Substitutions in an antibody Fv directed at a WYL domain-containing protein

The starting design was an antibody Fv modelled against the strands and neighbouring loops of a WYL domain-containing protein. All structures and effects described here came from computational prediction, and none was measured.

Target sequence: MLGLFKRSIESKQKIIIFYIDSDNKLTERYIRVIEIKENSILAYCFYRKQVRTFNMENILSAGKVRKKVVS

Starting design: VH: QVQLQQSGPRLVRPSQTLSLTCAISGDSVNNSRYLWSWIRQSPSRGLEWLGRTFYHKSWRDDYAVSVKSRITVNPDTSRNQFTLQLNSVTPEDTALYYCARTDLYSGGYPYRMYYWGQGTLVTVSS VL: QSALTQPASVSGSPGQSITISCTGTSSDVGYLDSFSWYQQHPDKAPKVLLYEVSNRPSGVSSRFSGSKSGNTASLTISGLQAEDQADYHCSSSSEKDGEVFGGGTKLTVL

A model of the two together, with the target as the first chain:
């Protein structure tokens, strides 16, 4: 997980996280990681179009965004 | 290899609690890669996701707003199963109920529902 | 009102191609590539056909393909066969509502 966050910072790569929000809803978020902190990450959230803090204990999983096949 | 086998009563009286069980073979209910969901289907509402339980540092739950006040989804690691309890049922809760496994793959892709139980038709009537 | 809109029915003749649409009714359903498609024959559980817009699980015919444009996902069935007559459901994830399903589409093979 940390490796993916570091690559997102270095390459400005969009990634997906599965995040448990303050209402206990499990959500999918497209983000670009800006900074890794001790217990959180600072990231641009593409849906909300703003920078947000995501608590690491609430990140269930993270992954790459699937590249679209060009026809 | 993963199989979901449903059991539970098919007739429930109004105001009672609907209880269903989903037994898992080929995987473990406490595997943190997976979400364990209940979905129902009726002619009037189609497919409706009700809620899920999953393990992430502790057992978590996530319920649809429409049933949040009445629903509980419980894991049972000793029997490798999970249950649905829906309290205070009315005839509008009559539906075909499915359990399902959702994969949260950490290798870079979003989740999907590959595995469904066989379905249990539950009728709520006097 | 459903968060995902599908046509109630579509029809086609054997050998033809048909397309079923699925449109997100809010912005939070349409921006992810999380659309999935399920086939459901009478008295059977839904079976996944496509996930993440266009990916087929092992064992699903290449006659089933998917695409997305904006908030609208599409399932295309080519070389239509009698056994394709079934209900088809789309689903997507949502930041607000967890899992959401479309109302379903009944496909009739003429």
């Amino acid at each position: 997980m940390l490796g993916l966050f570091k690559r997102s910072i270095e390459s400005k790569q969009k990634i997906i996280i599965f995040y448990i929000d303050s209402d206990n809803k499990l959500t999918e978020r497209y983000i670009r990681v800006i900074e890794i902190k001790e217990n959180s990450i600072l990231a641009y959230c593409f849906y909300r179009k703003q920078v947000r803090t995501f608590n690491m204990e609430n990140i269930l999983s993270a992954g790459k965004v699937r590249k679209k096949v060009v026809s | 290899q993963v199989q979901l086998q449903q059991s539970g009563p098919r007739l429930v009286r109004p105001s009672q609690t609907l209880s269903l069980t989903c037994a898992i073979s080929g995987d473990s209910v406490n595997n943190s890669r997976y979400l364990w969901s209940w979905i129902r289907q009726s002619p009037s509402r189609g497919l409706e996701w009700l809620g899920r339980t999953f393990y992430h540092k502790s057992w978590r739950d996530d319920y649809a707003v429409s049933v949040k006040s009445r629903i509980t989804v419980n894991p049972d690691t000793s029997r490798n199963q999970f249950t649905l309890q829906l309290n205070s049922v009315t005839p509008e809760d009559t539906a075909l109920y499915y359990c399902a496994r959702t994969d949260l793959y950490s290798g870079g892709y979003p989740y999907r529902m590959y595995y469904w139980g066989q379905g249990t038709l539950v009728t709520v009537s006097s | 009102q459903s968060a995902l809109t599908q046509p109630a029915s579509v029809s086609g003749s054997p050998g033809q191609s048909i397309t079923i649409s699925c449109t997100g009714t809010s912005s939070d359903v349409g921006y992810l590539d999380s659309f999935s498609w399920y086939q459901q024959h009478p008295d059977k559980a839904p079976k996944v056909l496509l996930y993440e817009v266009s990916n087929r699980p092992s064992g699903v015919s290449s006659r089933f393909s998917g695409s997305k444009s904006g908030n609208t996902a599409s399932l295309t069935i080519s070389g239509l066969q009698a056994e394709d007559q079934a209900d088809y459901h789309c689903s997507s994830s949502s930041e607000k509502d967890g899992e959401v399903f479309g109302g379903g589409t009944k496909l009739t093979v003429l």

Residues are numbered sequentially along each chain. Heavy-chain Phe54 and His56, in CDR-H2, together covered a hydrophobic patch formed by target Ile20, Leu26 and Leu60, while heavy-chain Asp62 formed a salt bridge with target Lys25. CDR-H3 lay across target Ile16 and Phe18 and reached the loop bearing Lys64 and Arg66. The light chain met a more polar surface that included target Glu28, Arg29, Tyr30 and Tyr47. Each round began from the best design so far, termed the parent sequence.

1. The binder was changed by heavy-chain L104G and G108Q with light-chain S93F and S94N, and the predicted result was impaired binding. Heavy-chain Gly104 lost the leucine's packing against target Phe18 and Leu60, and the backbone hydrogen bond from position 108 moved from target Lys64 to Gly63. Light-chain Phe93 lay against target Leu26, Thr27 and Glu28 but gave up a hydrogen bond to Glu28, while Asn94 made no lasting contact. Lost hydrophobic packing was a plausible cause, although no substitution was isolated. The set was discarded.

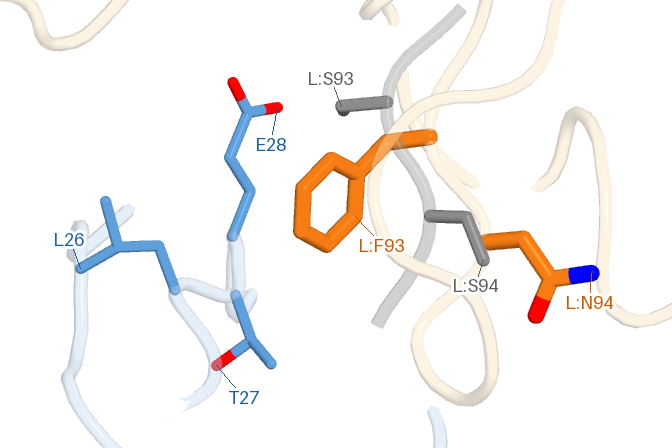
Light-chain S93F and S94N are shown with target Leu26, Thr27 and Glu28, with old side chains in gray, new ones in orange and target residues in blue. In every panel, a dashed line is a polar contact in that particular model; some don't hold up in repeat predictions, and the text doesn't count them.

2. Predicted binding, given light-chain S93N, stayed about level. Serine had hydrogen-bonded to target Glu28, whereas asparagine only grazed Leu26, Thr27 and Glu28, suggesting that this bond was dispensable. The parent sequence was retained.

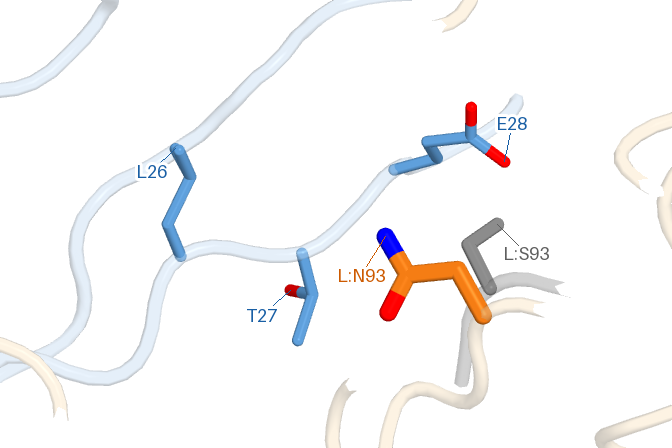
Light-chain S93N is shown beside target Leu26, Thr27 and Glu28.

3. In the modelling, light-chain D97N appeared neutral. The aspartate had only brushed target Lys25, and asparagine made no persistent contact, so the charge at this CDR-L3 position probably mattered little. Elsewhere, the heavy chain gained a hydrogen bond to target Asn24 and lost one to Lys25. The substitution was not kept.

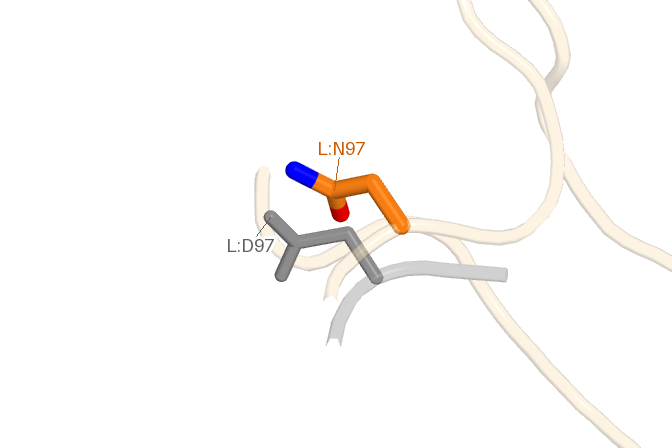
Light-chain D97N is shown with no target residue near enough to be drawn.

4. With light-chain Y31L, the computed affinity stayed roughly where it was. The CDR-L1 tyrosine had rested against target Tyr30 and Tyr47, while leucine scarcely reached Tyr47. New hydrogen bonds elsewhere, to target Asn24 and Lys25, may have offset the lost aromatic contact. The parent sequence stood.

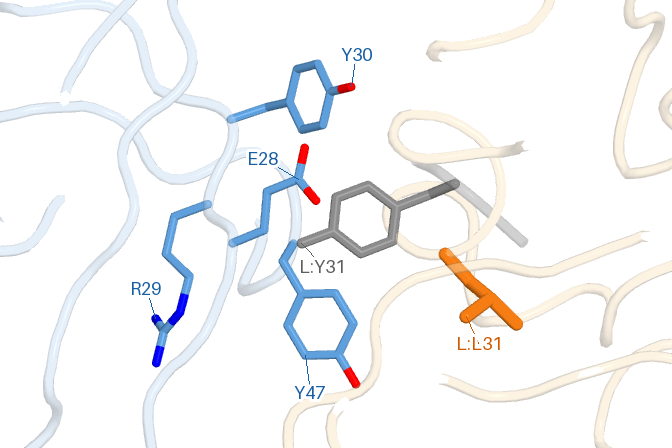
Light-chain Y31L is shown with target Glu28, Arg29, Tyr30 and Tyr47.

5. When heavy-chain S32F and light-chain S27D, Y51R and K96R were applied, binding was expected to persist essentially unchanged. All four original residues had been marginal to the interface. Light-chain Asp27 and Arg96 formed hydrogen bonds to target Tyr47 and Lys25, respectively, but used their backbones to do so. Heavy-chain Phe32 and light-chain Arg51 found no stable partner. None was carried forward.

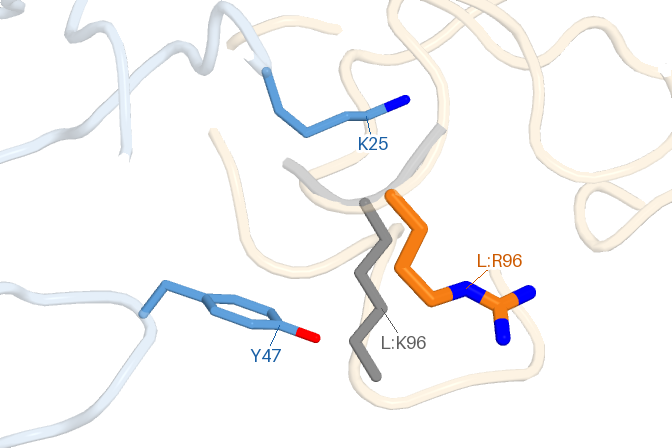
Light-chain K96R is shown near target Lys25 and Tyr47.

6. When heavy-chain Y105F was introduced into the parent sequence, predicted binding improved. The CDR-H3 tyrosine had made no sustained contact, but phenylalanine settled against target Phe18, Ser61, Ala62 and Gly63. Removing the hydroxyl probably let the ring lie on these strands without burying a polar group. Heavy-chain Arg112 also gained contact with target Phe18 as heavy-chain Pro110 lost it. Y105F was adopted.

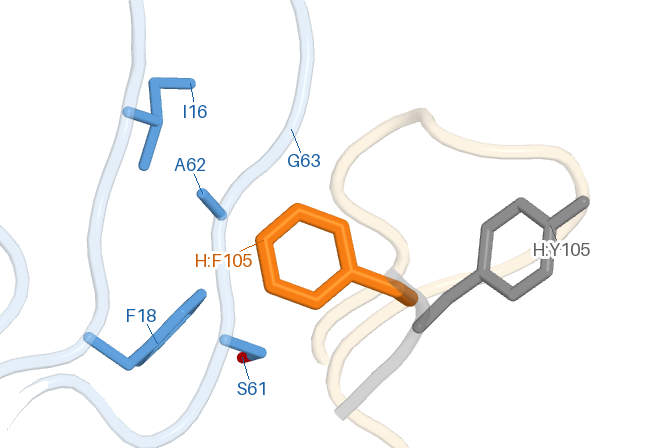
Heavy-chain Y105F is shown with target Ile16, Phe18, Ser61, Ala62 and Gly63.

7. The binder received heavy-chain F54H and P110D with light-chain Y31I and L32E, and a large impairment was predicted. In the parent sequence, heavy-chain Phe54 had covered target Ile20, Leu26 and Leu60, and Pro110 had met target Ile16. The light-chain pair had contacted target Glu28, Tyr30 and Tyr47. The variant could not be placed reliably, so its contacts offered no explanation. Polar groups facing hydrophobic patches, or an acid near target Glu28, may have contributed. The set was rejected.

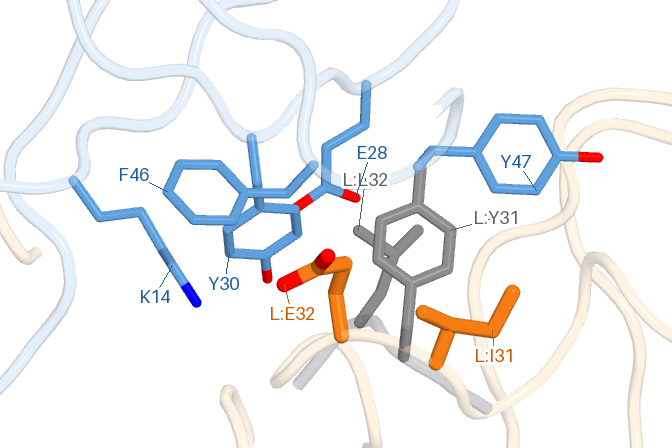
Light-chain L32E and Y31I are shown with target Lys14, Glu28, Tyr30, Phe46 and Tyr47.

8. Modelled binding, given heavy-chain H56F, F105A, Y109Q and R112H, dropped. Phe56 spread over more of the target but lacked the histidine's hydrogen bond to the Glu57 backbone. Ala105 lost the ring's packing, Gln109 traded packing on target Lys64 and Val65 for a hydrogen bond, and His112 lost the salt bridge to target Glu28. The CDR-H3 losses plausibly outweighed any gain, though their shares could not be separated. The parent sequence was kept.

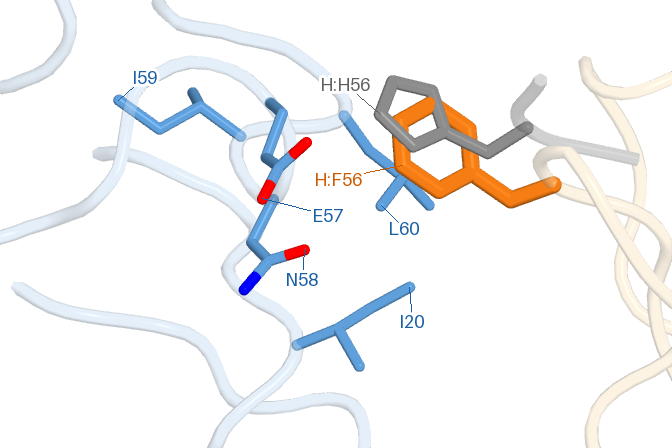
Heavy-chain H56F is shown with target Ile20, Glu57, Asn58, Ile59 and Leu60.

9. According to the prediction, heavy-chain P110L with light-chain L32Y appeared to boost binding. Leu110 kept the proline's contact with target Ile16, extended to Phe18 and formed a main-chain hydrogen bond with Lys64. Leucine offers both a longer hydrophobic reach and the amide hydrogen that proline lacks, either of which may have helped. Light-chain Tyr32 stayed against target Tyr30 but lost the packing on Glu28. Both substitutions entered the parent sequence, with the gain belonging to the pair.

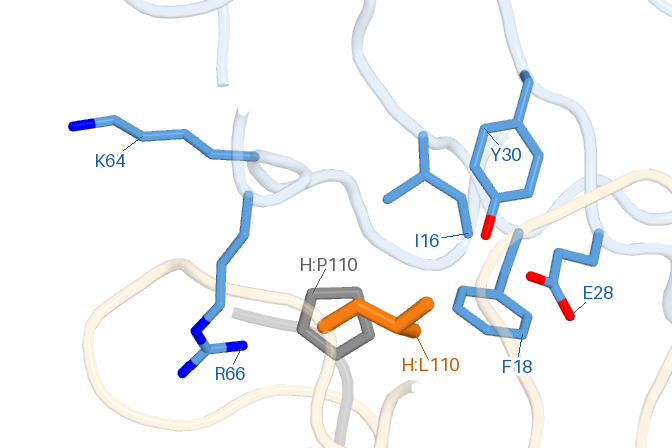
Heavy-chain P110L is shown with target Ile16, Phe18, Glu28, Tyr30, Lys64 and Arg66.

10. With heavy-chain Y34V, the predicted affinity remained much as before. Neither residue at this CDR-H1 position engaged the target consistently, which fitted the lack of effect. The substitution was set aside.

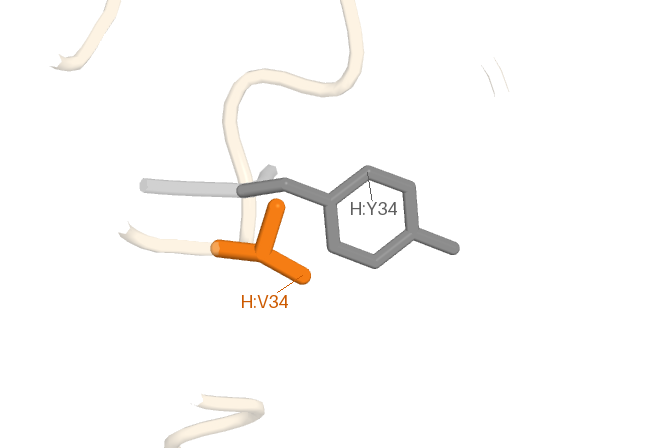
Heavy-chain Y34V is shown with no target residue within drawing distance.

11. When heavy-chain F105Y was applied, the hold on the target was expected to weaken. Phenylalanine had packed against target Ile16, Phe18, Ser61, Ala62 and Gly63, whereas tyrosine merely skimmed Ser61 and Ala62. Heavy-chain Leu110 also lost its backbone hydrogen bonds to target Lys64 and Arg66. This reversal of round 6 supported the inference that the site accommodated a hydroxyl poorly. Phe105 was retained.

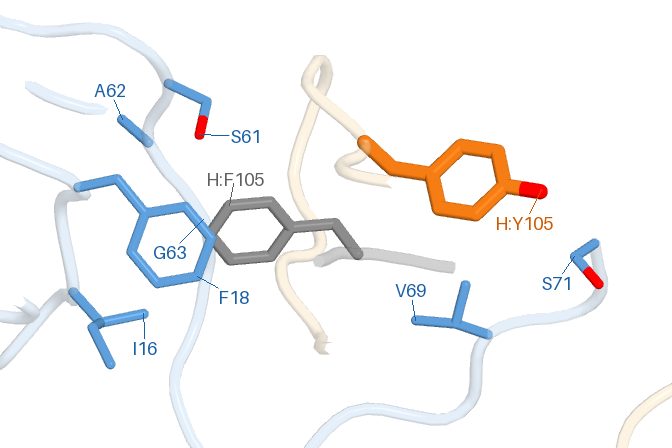
Heavy-chain F105Y is shown with target residues including Ile16, Phe18, Ser61, Ala62 and Gly63.

12. When heavy-chain F105R and Y109P and light-chain S34N and S94A were introduced into the parent sequence, computed binding declined. Heavy-chain Arg105 kept none of the phenylalanine's packing, and Pro109 gave up the tyrosine's contacts with target Lys64, Val65 and Arg66. Neighbouring backbone hydrogen bonds to that loop also disappeared. Light-chain Asn34 gained a hydrogen bond to target Glu28, and position 94 stayed out of contact. Loosening of CDR-H3 seemed the likeliest cause, and the set was dropped.

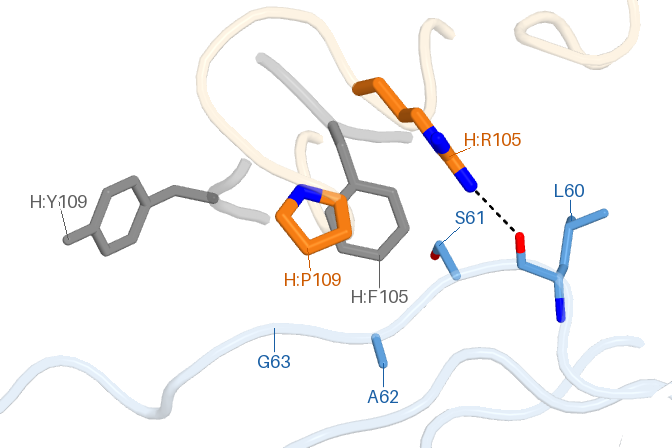
Heavy-chain F105R and Y109P are shown with target Leu60, Ser61, Ala62 and Gly63, with the old binder superposed on the new pose.

13. The binder was altered by heavy-chain R33D, F54Y and T102I with light-chain S93A, and enhanced binding was predicted. Heavy-chain Tyr54 covered target Ile20, Leu26 and Leu60 as phenylalanine had, while positions 33 and 102 made no lasting contact before or after. Light-chain Ala93 replaced a hydrogen bond to target Glu28 with packing, and heavy-chain Leu110 gained contact with target Val65. These modest changes did not clearly explain the result. All four substitutions were carried forward.

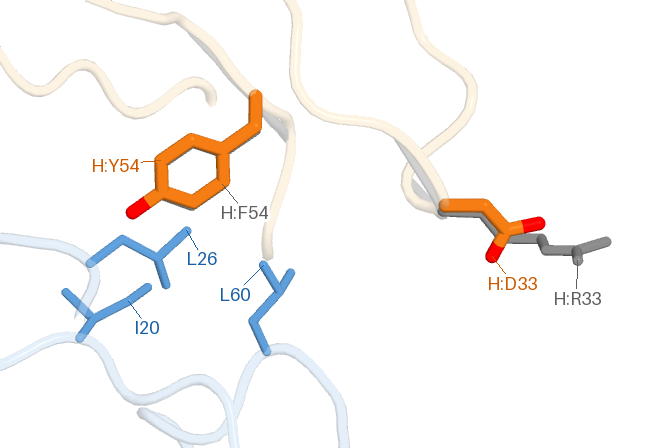
Heavy-chain F54Y and R33D are shown with target Ile20, Leu26 and Leu60.

14. Predicted binding, given heavy-chain Y54W and R60T, fell. Both original CDR-H2 residues had packed against target Ile20, and neither replacement did. Trp54 retained target Leu26 and Leu60, while Thr60 only grazed target Asn24. Light-chain Tyr32 also lost contact with target Tyr30. Uncovering Ile20 was a reasonable explanation, but neither substitution could be blamed alone. The parent sequence was unchanged.

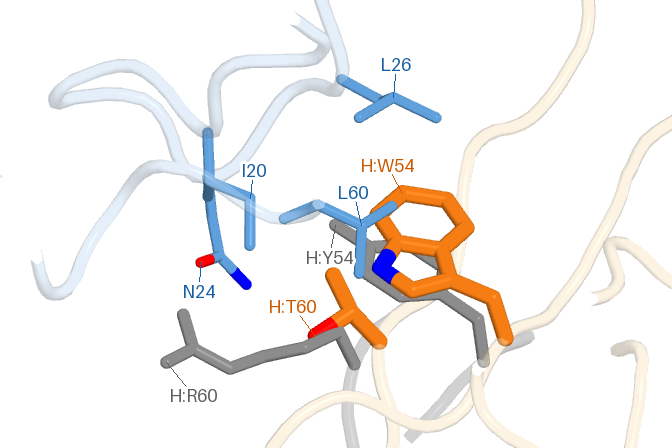
Heavy-chain Y54W and R60T are shown with target Ile20, Asn24, Leu26 and Leu60.

15. In the calculations, light-chain Y32G appeared neutral. The tyrosine had by then formed hydrogen bonds to target Arg29 and the Glu28 backbone, and had packed against Tyr30 and Tyr47. Glycine kept none of these, although the backbone of light-chain Ser27 gained a hydrogen bond to target Tyr47. The contacts did not readily account for this tolerance, which suggested that a well-connected side chain need not be essential. Tyr32 was kept.

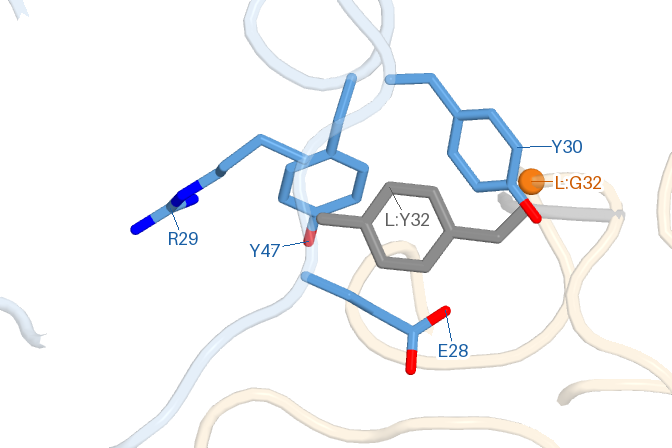
Light-chain Y32G is shown with target Glu28, Arg29, Tyr30 and Tyr47.

The best design overall came from round 13. It carried heavy-chain R33D, F54Y, T102I, Y105F and P110L with light-chain L32Y and S93A. Its interface was modelled with confidence, and it was predicted to bind far better than the starting design.

Final design: VH: QVQLQQSGPRLVRPSQTLSLTCAISGDSVNNSDYLWSWIRQSPSRGLEWLGRTYYHKSWRDDYAVSVKSRITVNPDTSRNQFTLQLNSVTPEDTALYYCARIDLFSGGYLYRMYYWGQGTLVTVSS VL: QSALTQPASVSGSPGQSITISCTGTSSDVGYYDSFSWYQQHPDKAPKVLLYEVSNRPSGVSSRFSGSKSGNTASLTISGLQAEDQADYHCSSASEKDGEVFGGGTKLTVL

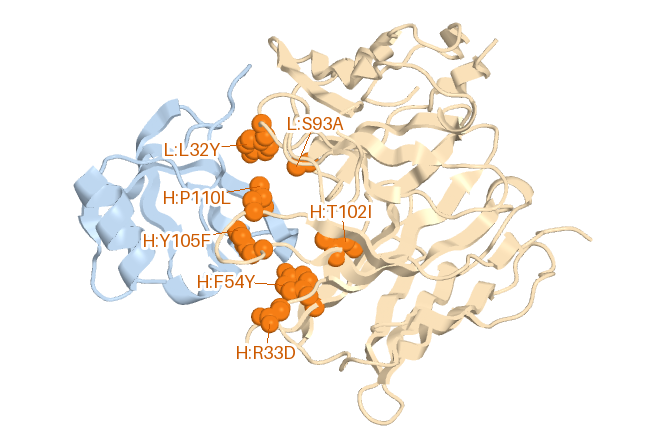
The whole final complex is shown with the target in pale blue, the binder in pale orange and the side chains that differ from the start as orange spheres.

Taken together, the predictions favored hydrophobic coverage of the target's strands by the heavy chain. The clearest preference was for phenylalanine at heavy-chain position 105, against target Phe18 and Ser61 to Gly63. Tyrosine was worse there in isolation, and alanine and arginine occurred in losing combinations. Grouped substitutions gave less direct support to heavy-chain Leu110 over target Ile16 and Phe18, heavy-chain Leu104 and Tyr109 alongside it, and heavy-chain Arg112 opposite target Glu28. At the target's Ile20, Leu26 and Leu60 patch, the favored designs had phenylalanine or tyrosine at heavy-chain position 54 and retained His56 and Arg60. Light-chain positions 31, 32, 93 and 97 each tolerated a single substitution and seemed less decisive. The predictions disfavored combinations that stripped packing side chains from CDR-H3, broke its backbone bonds to the target's Lys64 to Arg66 loop, uncovered target Ile20 or placed new charges at hydrophobic contacts.